The target is holo-[acyl-carrier-protein] synthase: MIKGIGIDIIEVVRIKKAVEKNSRFLQRIFTENEIKYFEENSLQTVSIAGNFAAKEAVVKALGTGLRAFSWTEMEIQRNSLGKPSVVLYGRAKRVAETLGVHQMLITISHSKDYAVAQAIALENLQPIKGSVEIYENCK

The starting antibody Fv, numbered sequentially along each chain: VH: EVQLVQSGAEVKKPGASVKVSCKASGYNFTLGTIHWVRQAPGQGLEWIGGIYATFQIKVYRRKFQGRVTMTADTSTSTVYMELSSLRSEDTAVYYCARESYSGPFDVWGQGTLVTVSS VL: DVQVTQSPSSLSASVGDRVTITCRSSQSLEDDDGKNYLSWYLHKPGKAPQLLIYEASKRASGVPDRFSGSGSGTDFTLTISSLQPEDFATYYCMQLLYWPVTFGQGTKVEIK

Backbone model:
């Protein structure tokens, strides 16, 4: 059962401008693990924009707005094949549970100038064909 | 045992350029932002700028804008700071430092003395 | 630019003394997460600076518990509860909530 869907598009240049304007921008949006992943894998600014768009899409799919939880309560992870998934923590996790969301699917695409992401909130935990990961268990 | 190891002391004439290296050892170079801080004789610490090494995003103190260039070579885990159009007041010890996720500079290089004299 | 101003500029103290250094910021260093982005460093001639305190009050790994930090917003304090011989140095506060990164002017702690 689909409980929600969200989509977001981000100009890649907006990330660079935000970092230049605000010394805490990356840490306000991304977890320490996400930043380590970007660095360890030499990911470009487009990938940062992709993760930001993915978090926006997740918020839209849950339908709650940002007041319900912080950006760092969503963590975008990638498996060995580079397929993205999201893990929810704290209030973000509680909101998802209250809404009956047991699985969150995300996909990310980008070009030179834009990143886009889509999120689908699901009640069903059965694997969907492709690279869906169980987001609640990243221990 | 995370370390930042800097290149050796330099003596330069006014108008020249200097390029100081900062090599990370004992861990992956991908540690966030590397900052450059200097101390002139008898003075306090002065921030020059920082580089998000993987992303090649640089932020420079306005005073140095146009004279400083920071670069990173991720294949060698090395960051560079180049300061051009040197003047005698640029004589200082130059430090590189790692910014931790929480914001403090938790690892510092040993420092590189740059002397600018005619 | 956010200015951070230390007081005093220097002080003389004996081993065992309690030492207090203040740092005042021209703008609040508290971010939306409730944390204060103010750190303290120890610096001796010929050596690299050493991190002591971060987030205003948290000790860095390996820093003795005689060092403590306190304060929030615009007013911060570093306290050395019982000064040791190795503590004679210059101390700096630093903010990294805003560009450019700024340091206090330094406080030199000298043996009396």
């Amino acid at each position: 059962m689909i409980k929600g869907i969200g989509i977001d598009i981000i100009e890649v240049v907006r990330i660079k401008k935000a970092v230049e304007k605000n010394s805490r921008f990356l840490q306000r949006i991304f977890t320490e693990n996400e930043i380590k992943y970007f660095e360890e894998n030499s990911l470009q600014t487009v990938s940062i924009a992709g993760n930001f768009a993915a978090k926006e899409a997740v918020v839209k799919a849950l339908g709650t707005g940002l007041r319900a939880f912080s950006w760092t309560e969503m963590e975008i992870q990638r498996n060995s094949l580079g397929k993205p998934s999201v893990v929810l923590y704290g209030r973000a996790k509680r909101v998802a549970e209250t809404l009956g969301v047991h699985q969150m699917l995300i996909t990310i695409s980008h070009s030179k100038d834009y990143a886009v992401a889509q999120a689908i909130a699901l009640e069903n935990l059965q694997p969907i064909k492709g690279s869906v990961e169980i987001y609640e268990n990243c221990k | 045992e995370v370390q930042l190891v800097q290149s050796g002391a330099e003596v330069k004439k006014p108008g020249a350029s200097v390029k100081v290296s900062c090599k990370a050892s004992g861990y992956n170079f991908t540690l966030g932002t590397i900052h450059w801080v200097r101390q002139a004789p008898g003075q306090g610490l002065e921030w020059i700028g920082g580089i998000y090494a993987t992303f090649q995003i640089k932020v420079y103190r306005r005073k140095f804008q146009g004279r400083v260039t920071m670069t990173a070579d991720t294949s060698t885990s090395t960051v560079y700071m180049e300061l051009s159009s040197l003047r005698s007041e640029d004589t200082a010890v130059y430090y590189c430092a790692r910014e931790s996720y929480s914001g403090p500079f938790d690892v510092w290089g040993q420092g590189t003395l740059v002397t600018v004299s005619s | 630019d956010v200015q951070v101003t230390q007081s005093p500029s220097s002080l003389s103290a004996s081993v065992g003394d309690r030492v207090t250094i203040t740092c005042r910021s021209s703008q609040s260093l508290e971010d939306d997460d409730g944390k204060n982005y103010l750190s303290w460093y120890l610096h001796k001639p010929g050596k690299a600076p050493q991190l002591l305190i971060y987030e205003a009050s948290k000790r860095a790994s390996g820093v003795p518990d005689r060092f403590s930090g306190s304060g929030s917003g615009t007013d911060f304090t570093l306290t050395i509860s019982s000064l040791q011989p190795e503590d004679f140095a210059t101390y700096y506060c630093m903010q990294l909530l805003y560009w450019p990164v700024t340091f206090g002017q330094g406080t030199k702690v000298e043996i009396k």

Nothing here is measured in a lab: every structure and every outcome is a computed prediction.

Problem: Light Trp99 hydrogen-bonds to the backbone of target Val19 and Glu20 and rests against Lys21, Asn22 and Ser23. What's your call on light Trp99 to His: keep, cut, or indifferent?

Solution: Cut; predicted binding worsens sharply, and the mutant cannot be placed reliably on the target. Histidine can also donate a hydrogen bond, but its smaller ring probably cannot span this stretch.

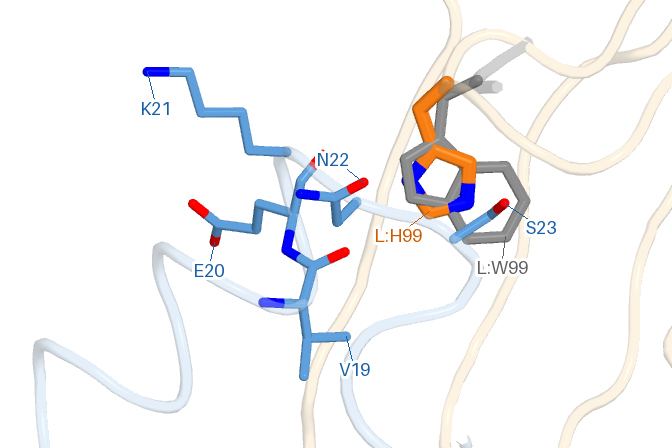
Light Trp99 to His beside target Val19 through Ser23, with the old side chain gray, the new one orange and the target blue. These views use one predicted model apiece and draw its polar contacts as dashes; a bond that most other predictions lack is treated as absent in the text.

Problem: This mutant changes heavy Thr54 to Ser, heavy Phe55 to Tyr, light Tyr37 to Asp and light Trp99 to Ile. On the target, Thr54 touches Ser42, Phe55 meets Leu26, Phe38 and Ile48, and Tyr37 hydrogen-bonds to Arg24. Is the antibody predicted to bind better?

Solution: No, far worse, with no dependable binding geometry. Losing light Trp99 could be enough to explain it, so we learn little about the other changes.

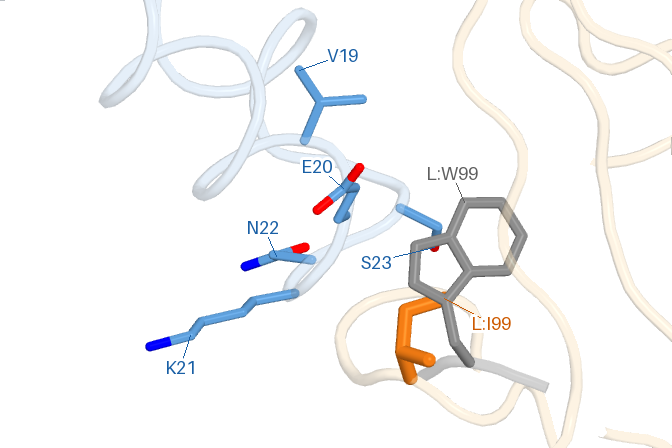
Light Trp99 to Ile beside target Val19 through Ser23.

Problem: Heavy Phe29, in CDR-H1, has no lasting contact with the target. Should we expect the target to be bound less tightly after heavy Phe29 to Lys?

Solution: No, more tightly in the prediction, and this becomes the baseline. The lysine makes no lasting contact either, but target Arg24 gains a salt bridge with heavy Glu99 and packing from light Leu97. The benefit looks indirect, perhaps through a shift in the loops.

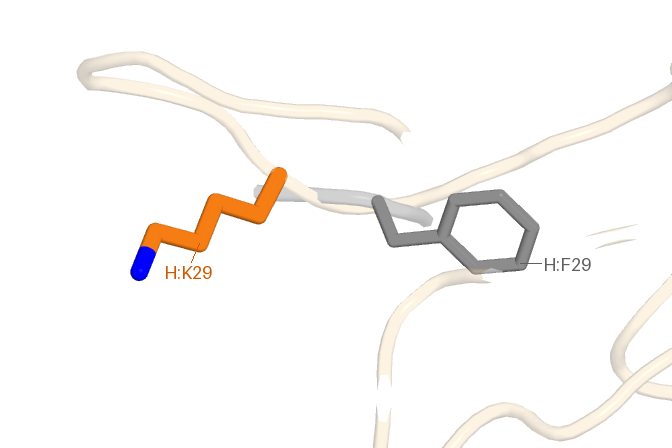
Heavy Phe29 to Lys, with no target residue near enough to draw.

Problem: Heavy Phe55 sits against target Leu26, Phe38 and Ile48, while light Leu96 touches target Arg24 and bonds through its backbone to Ser23 and Arg24. Does heavy Phe55 to Trp with light Leu96 to Met weaken or strengthen the modelled association?

Solution: It strengthens it, and both changes join the baseline. Tryptophan keeps the hydrophobic contacts, reaches target Glu39, Gln44 and Thr45, and hydrogen-bonds to the backbone of Leu43. Methionine repeats leucine's contacts, so the larger ring and its NH offer a plausible explanation, though neither change is tested alone.

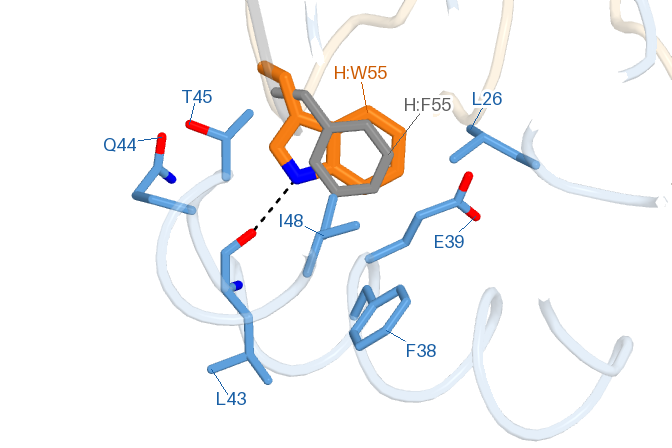
Heavy Phe55 to Trp among target Leu26, Phe38, Leu43 and Ile48.

Problem: Next come heavy Asn28 to Arg, heavy Thr54 to Phe, light Tyr98 to Asp and light Trp99 to Ala. Asn28 has no stable target partner, Thr54 touches target Ser42, Tyr98 grazes target Ser23, and Trp99 lies along target Val19 through Ser23. Does the predicted association weaken or strengthen?

Solution: It weakens greatly, and no convincing complex emerges. Alanine offers neither tryptophan's broad surface nor its side-chain hydrogen bonding, a likely cause, although the other changes may contribute.

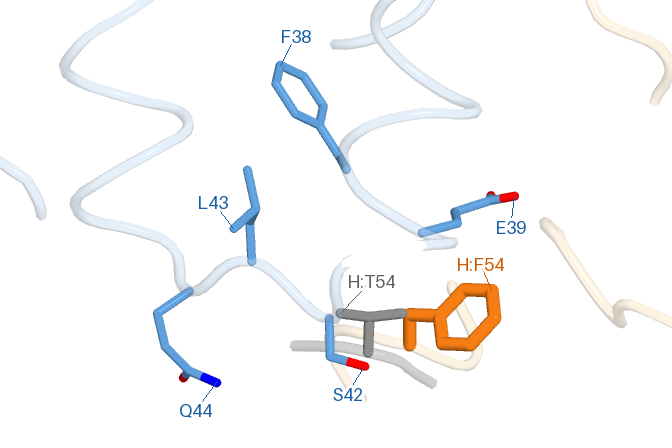
Heavy Thr54 to Phe near target Glu39, Ser42 and Leu43.

Problem: Heavy Glu99 forms a salt bridge with target Arg24, which light Met96 also holds by packing and a backbone hydrogen bond. Does a mutant with heavy Glu99 to Gln and light Met96 to Asp retain less predicted affinity than the baseline?

Solution: Yes, it retains less. Glutamine only brushes Arg24. Aspartate forms its own salt bridge there, but gives up methionine's packing and backbone bond to that arginine. Moving the negative charge apparently fails to replace the original arrangement.

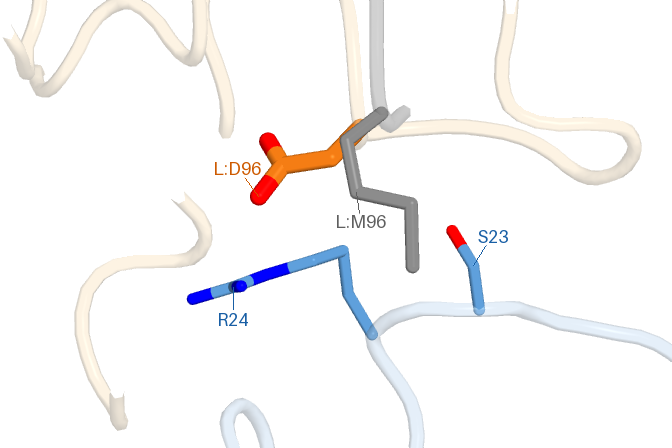
Light Met96 to Asp beside target Ser23 and Arg24.

Problem: Heavy Tyr52 leans on target Val19 and Leu26. Make the call on heavy Tyr52 to Phe: keep, cut, or indifferent?

Solution: Cut; computed binding worsens. Phenylalanine touches the same residues, and heavy Ile57 even gains contact with target Val19. The contacts don't explain why the hydroxyl matters.

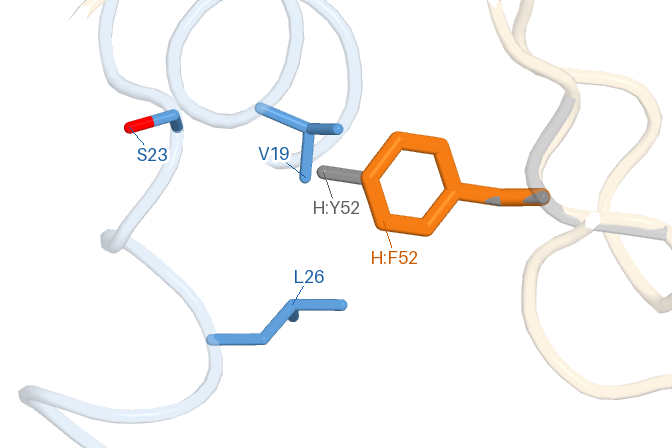
Heavy Tyr52 to Phe near target Val19, Ser23 and Leu26.

Problem: Consider heavy Lys58 to Pro, heavy Pro104 to Gly, heavy Asp106 to Pro and light Leu97 to Asp. Lys58 skims target Glu20, Pro104 and Asp106 lack consistent target contacts, and the Leu97 backbone bonds to target Ser23. Is this mutant expected to bind better?

Solution: Yes, better, and all four changes enter the baseline. The new heavy residues make no lasting target contact, and light Asp97 keeps the backbone bond. Heavy Ile57 regains target Val19, heavy Tyr101 regains a bond to the backbone of target Gln27, and light Trp99 loses its bond to target Glu20. Proline and glycine alter backbone flexibility, so the loops may settle differently, but no single change can take the credit.

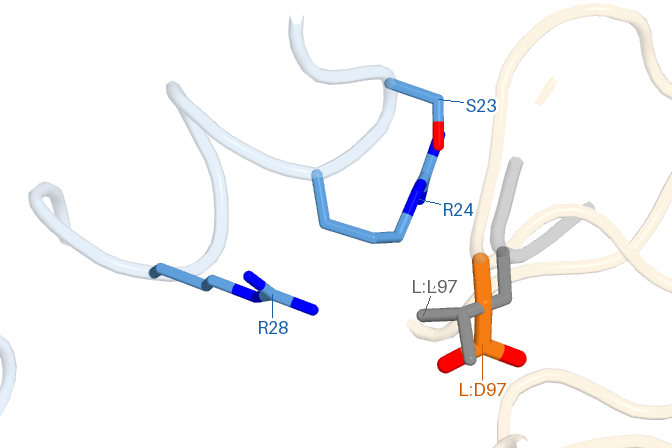
Light Leu97 to Asp near target Ser23, Arg24 and Arg28.

Problem: Heavy Trp55 covers the patch around target Phe38, and light Trp99 grips target Val19 and Lys21 through Ser23. Will the target be bound less tightly in the prediction after heavy Trp55 to Tyr and light Trp99 to Leu?

Solution: Yes, far less tightly, and the antibody's placement becomes uncertain. Both side chains shrink, and the result matches every other replacement of light Trp99, so tyrosine's share is unclear.

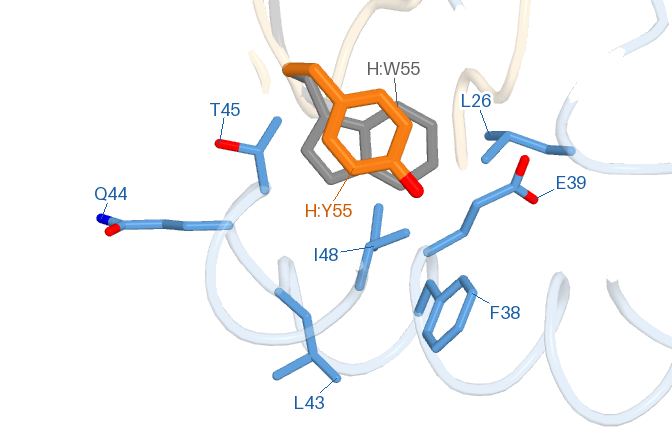
Heavy Trp55 to Tyr among target Leu26, Phe38, Leu43 and Ile48.

Problem: Heavy Ile57 nestles against Lys16, Val19 and Glu20 on a target helix. Does the heavy Ile57 to Leu mutant retain less computed affinity than the baseline?

Solution: Yes, it retains less. Leucine keeps Lys16 and Glu20 but misses Val19, while contacts elsewhere are both gained and lost. Isoleucine branches closer to the backbone, which probably fits this helix better.

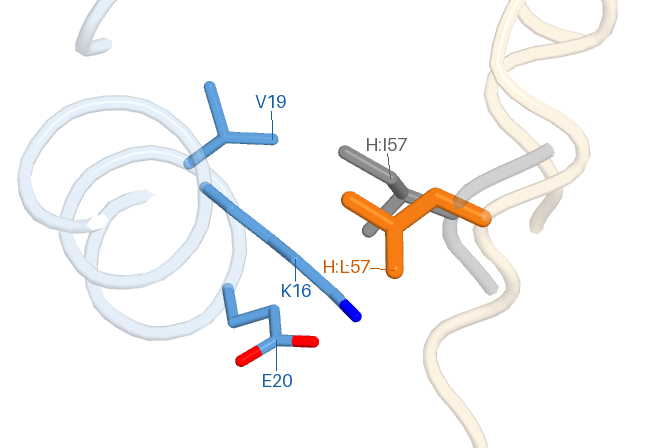
Heavy Ile57 to Leu against target Lys16, Val19 and Glu20.

Problem: This mutant combines heavy Gly32 to Asn, heavy Glu99 to Ser, heavy Tyr101 to His and light Asp97 to Ile. On the target, Gly32 grazes Glu39, Glu99 holds Arg24 and Gln27, and the Asp97 backbone bonds to Ser23. Tyr101 bonds to the backbone of target Gln27 and Phe30 and lies against Thr31, Glu32 and Ile35. Keep, cut, or indifferent?

Solution: Cut; predicted binding is far worse. Asparagine meets target Glu39 and isoleucine keeps the backbone bond, but serine loses hold of the target and histidine touches only Gln27 and Glu32. Light Asp31 and Asp33 pick up salt bridges to target Arg24, apparently too little to offset the losses in CDR-H3.

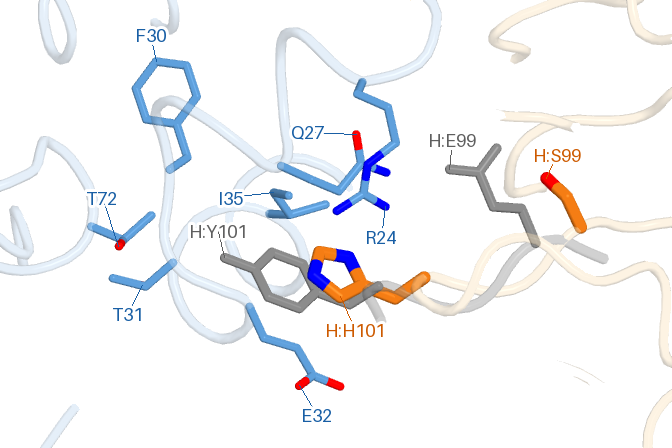
Heavy Tyr101 to His and heavy Glu99 to Ser near target Arg24, Gln27, Phe30 and Glu32.

Problem: In the baseline, heavy Ile57 still contacts target Lys16, Val19 and Glu20. Is the heavy Ile57 to Pro mutant predicted to bind worse?

Solution: Yes, much worse. Proline makes no lasting contact, heavy Tyr52 loses target Val19 and Leu26, and heavy Thr30 loses target Glu39. A rigid residue next to heavy Pro58 may distort CDR-H2.

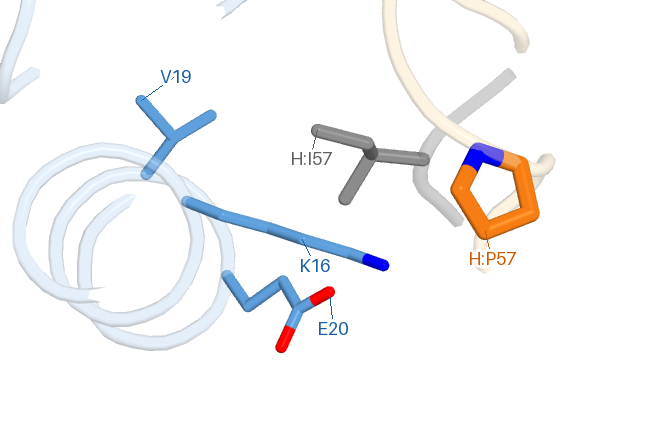
Heavy Ile57 to Pro near target Lys16, Val19 and Glu20.

Problem: Heavy Trp55 spans the target's hydrophobic patch and adjoining loop, while light Met96 rests on target Arg24. Does heavy Trp55 to Phe with light Met96 to Leu, restoring the starting residues, rate a keep, a cut, or indifference?

Solution: A cut; modelled binding worsens. Phenylalanine retreats to target Leu26, Phe38 and Ile48 and cannot bond to Leu43, while leucine keeps only its backbone bond to target Ser23. New contacts elsewhere, including a salt bridge from heavy Arg98 to target Glu39, seem not to compensate.

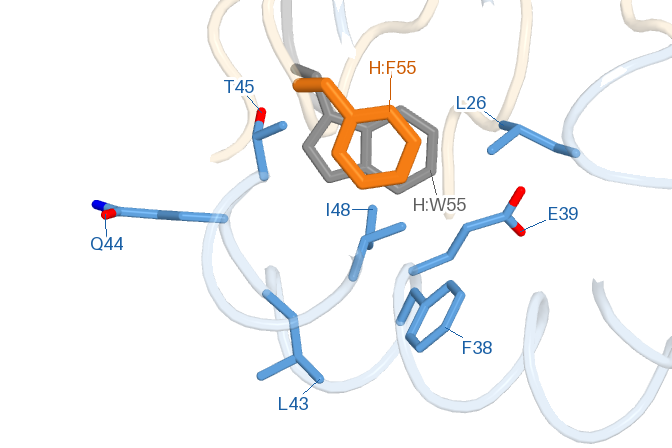
Heavy Trp55 to Phe among target Leu26, Phe38, Leu43 and Ile48.

Problem: Take heavy Thr30 to Asn, heavy Trp55 to Phe, heavy Ile57 to Val and light Met96 to Asp. The old residues touch the target at Glu39, the Phe38 patch, the Val19 helix and Arg24, respectively. Is the antibody expected to bind better?

Solution: No, far worse. Asparagine keeps target Glu39, but phenylalanine lacks the Leu43 bond, valine misses Val19 and aspartate lets go of Arg24. Heavy Glu99 also loses its salt bridge. These losses probably add up.

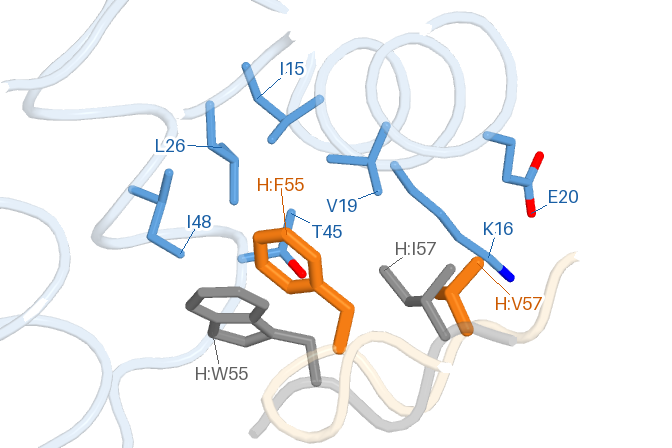
Heavy Trp55 to Phe and heavy Ile57 to Val near target Lys16, Val19, Leu26 and Ile48.

Problem: Heavy Tyr101 lies across target Thr31, Glu32 and Ile35 and bonds to the backbone of Gln27 and Phe30. Should we expect the target to be bound less tightly after heavy Tyr101 to Val?

Solution: Yes, less tightly by the prediction. Valine touches target Glu32, Ile35 and Lys36, and heavy Ser102 gains a bond to Glu32, but tyrosine's hydrogen bonds disappear. This site seems to reward a long ring tipped with a hydroxyl.

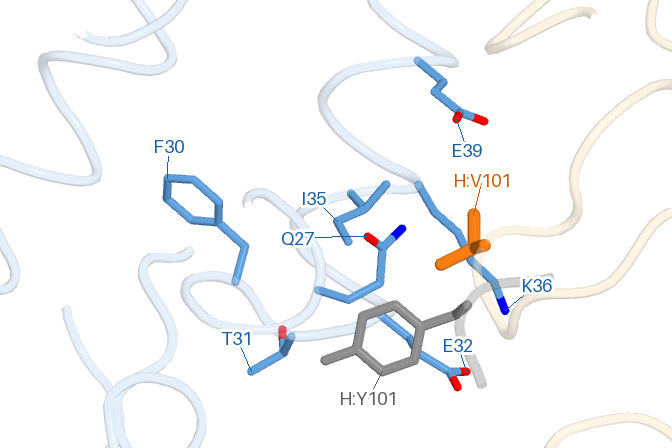
Heavy Tyr101 to Val near target Gln27, Phe30, Glu32, Ile35 and Lys36.

The best design overall is the eighth mutant, predicted to bind far better than the start. It carries heavy Lys29, Trp55, Pro58, Gly104 and Pro106, with light Met96 and Asp97.

Its sequence: VH: EVQLVQSGAEVKKPGASVKVSCKASGYNKTLGTIHWVRQAPGQGLEWIGGIYATWQIPVYRRKFQGRVTMTADTSTSTVYMELSSLRSEDTAVYYCARESYSGGFPVWGQGTLVTVSS VL: DVQVTQSPSSLSASVGDRVTITCRSSQSLEDDDGKNYLSWYLHKPGKAPQLLIYEASKRASGVPDRFSGSGSGTDFTLTISSLQPEDFATYYCMQMDYWPVTFGQGTKVEIK

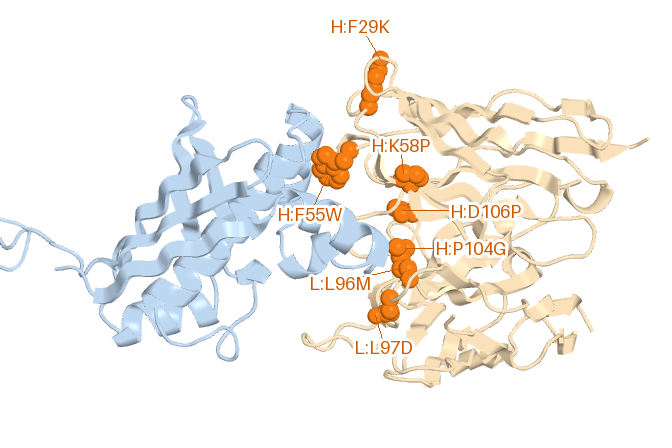
The final complex, with the target pale blue, the antibody pale orange and side chains that differ from the start as orange spheres.

The predictions favor large aromatic side chains that both cover this target's surface and hydrogen-bond to its backbone: light Trp99 along target Val19 through Ser23, heavy Trp55 at target Leu26, Phe38, Leu43 and Ile48, and heavy Tyr101 between target Gln27 and Ile35. Around target Val19, they prefer tyrosine at heavy 52 and isoleucine at heavy 57. Target Arg24 appears best served by an acid at heavy 99 together with packing from light Met96. Positions without direct contact can help too, as heavy Lys29 does.

Above all, the predictions argue against replacing light Trp99, since every mutant without it loses a reliable fit. They also disfavor proline at heavy 57, shrinking the other aromatic anchors, and moving the acid from heavy 99 to light 96. Even mild changes, such as heavy Tyr52 to Phe or heavy Ile57 to Leu, cost predicted affinity.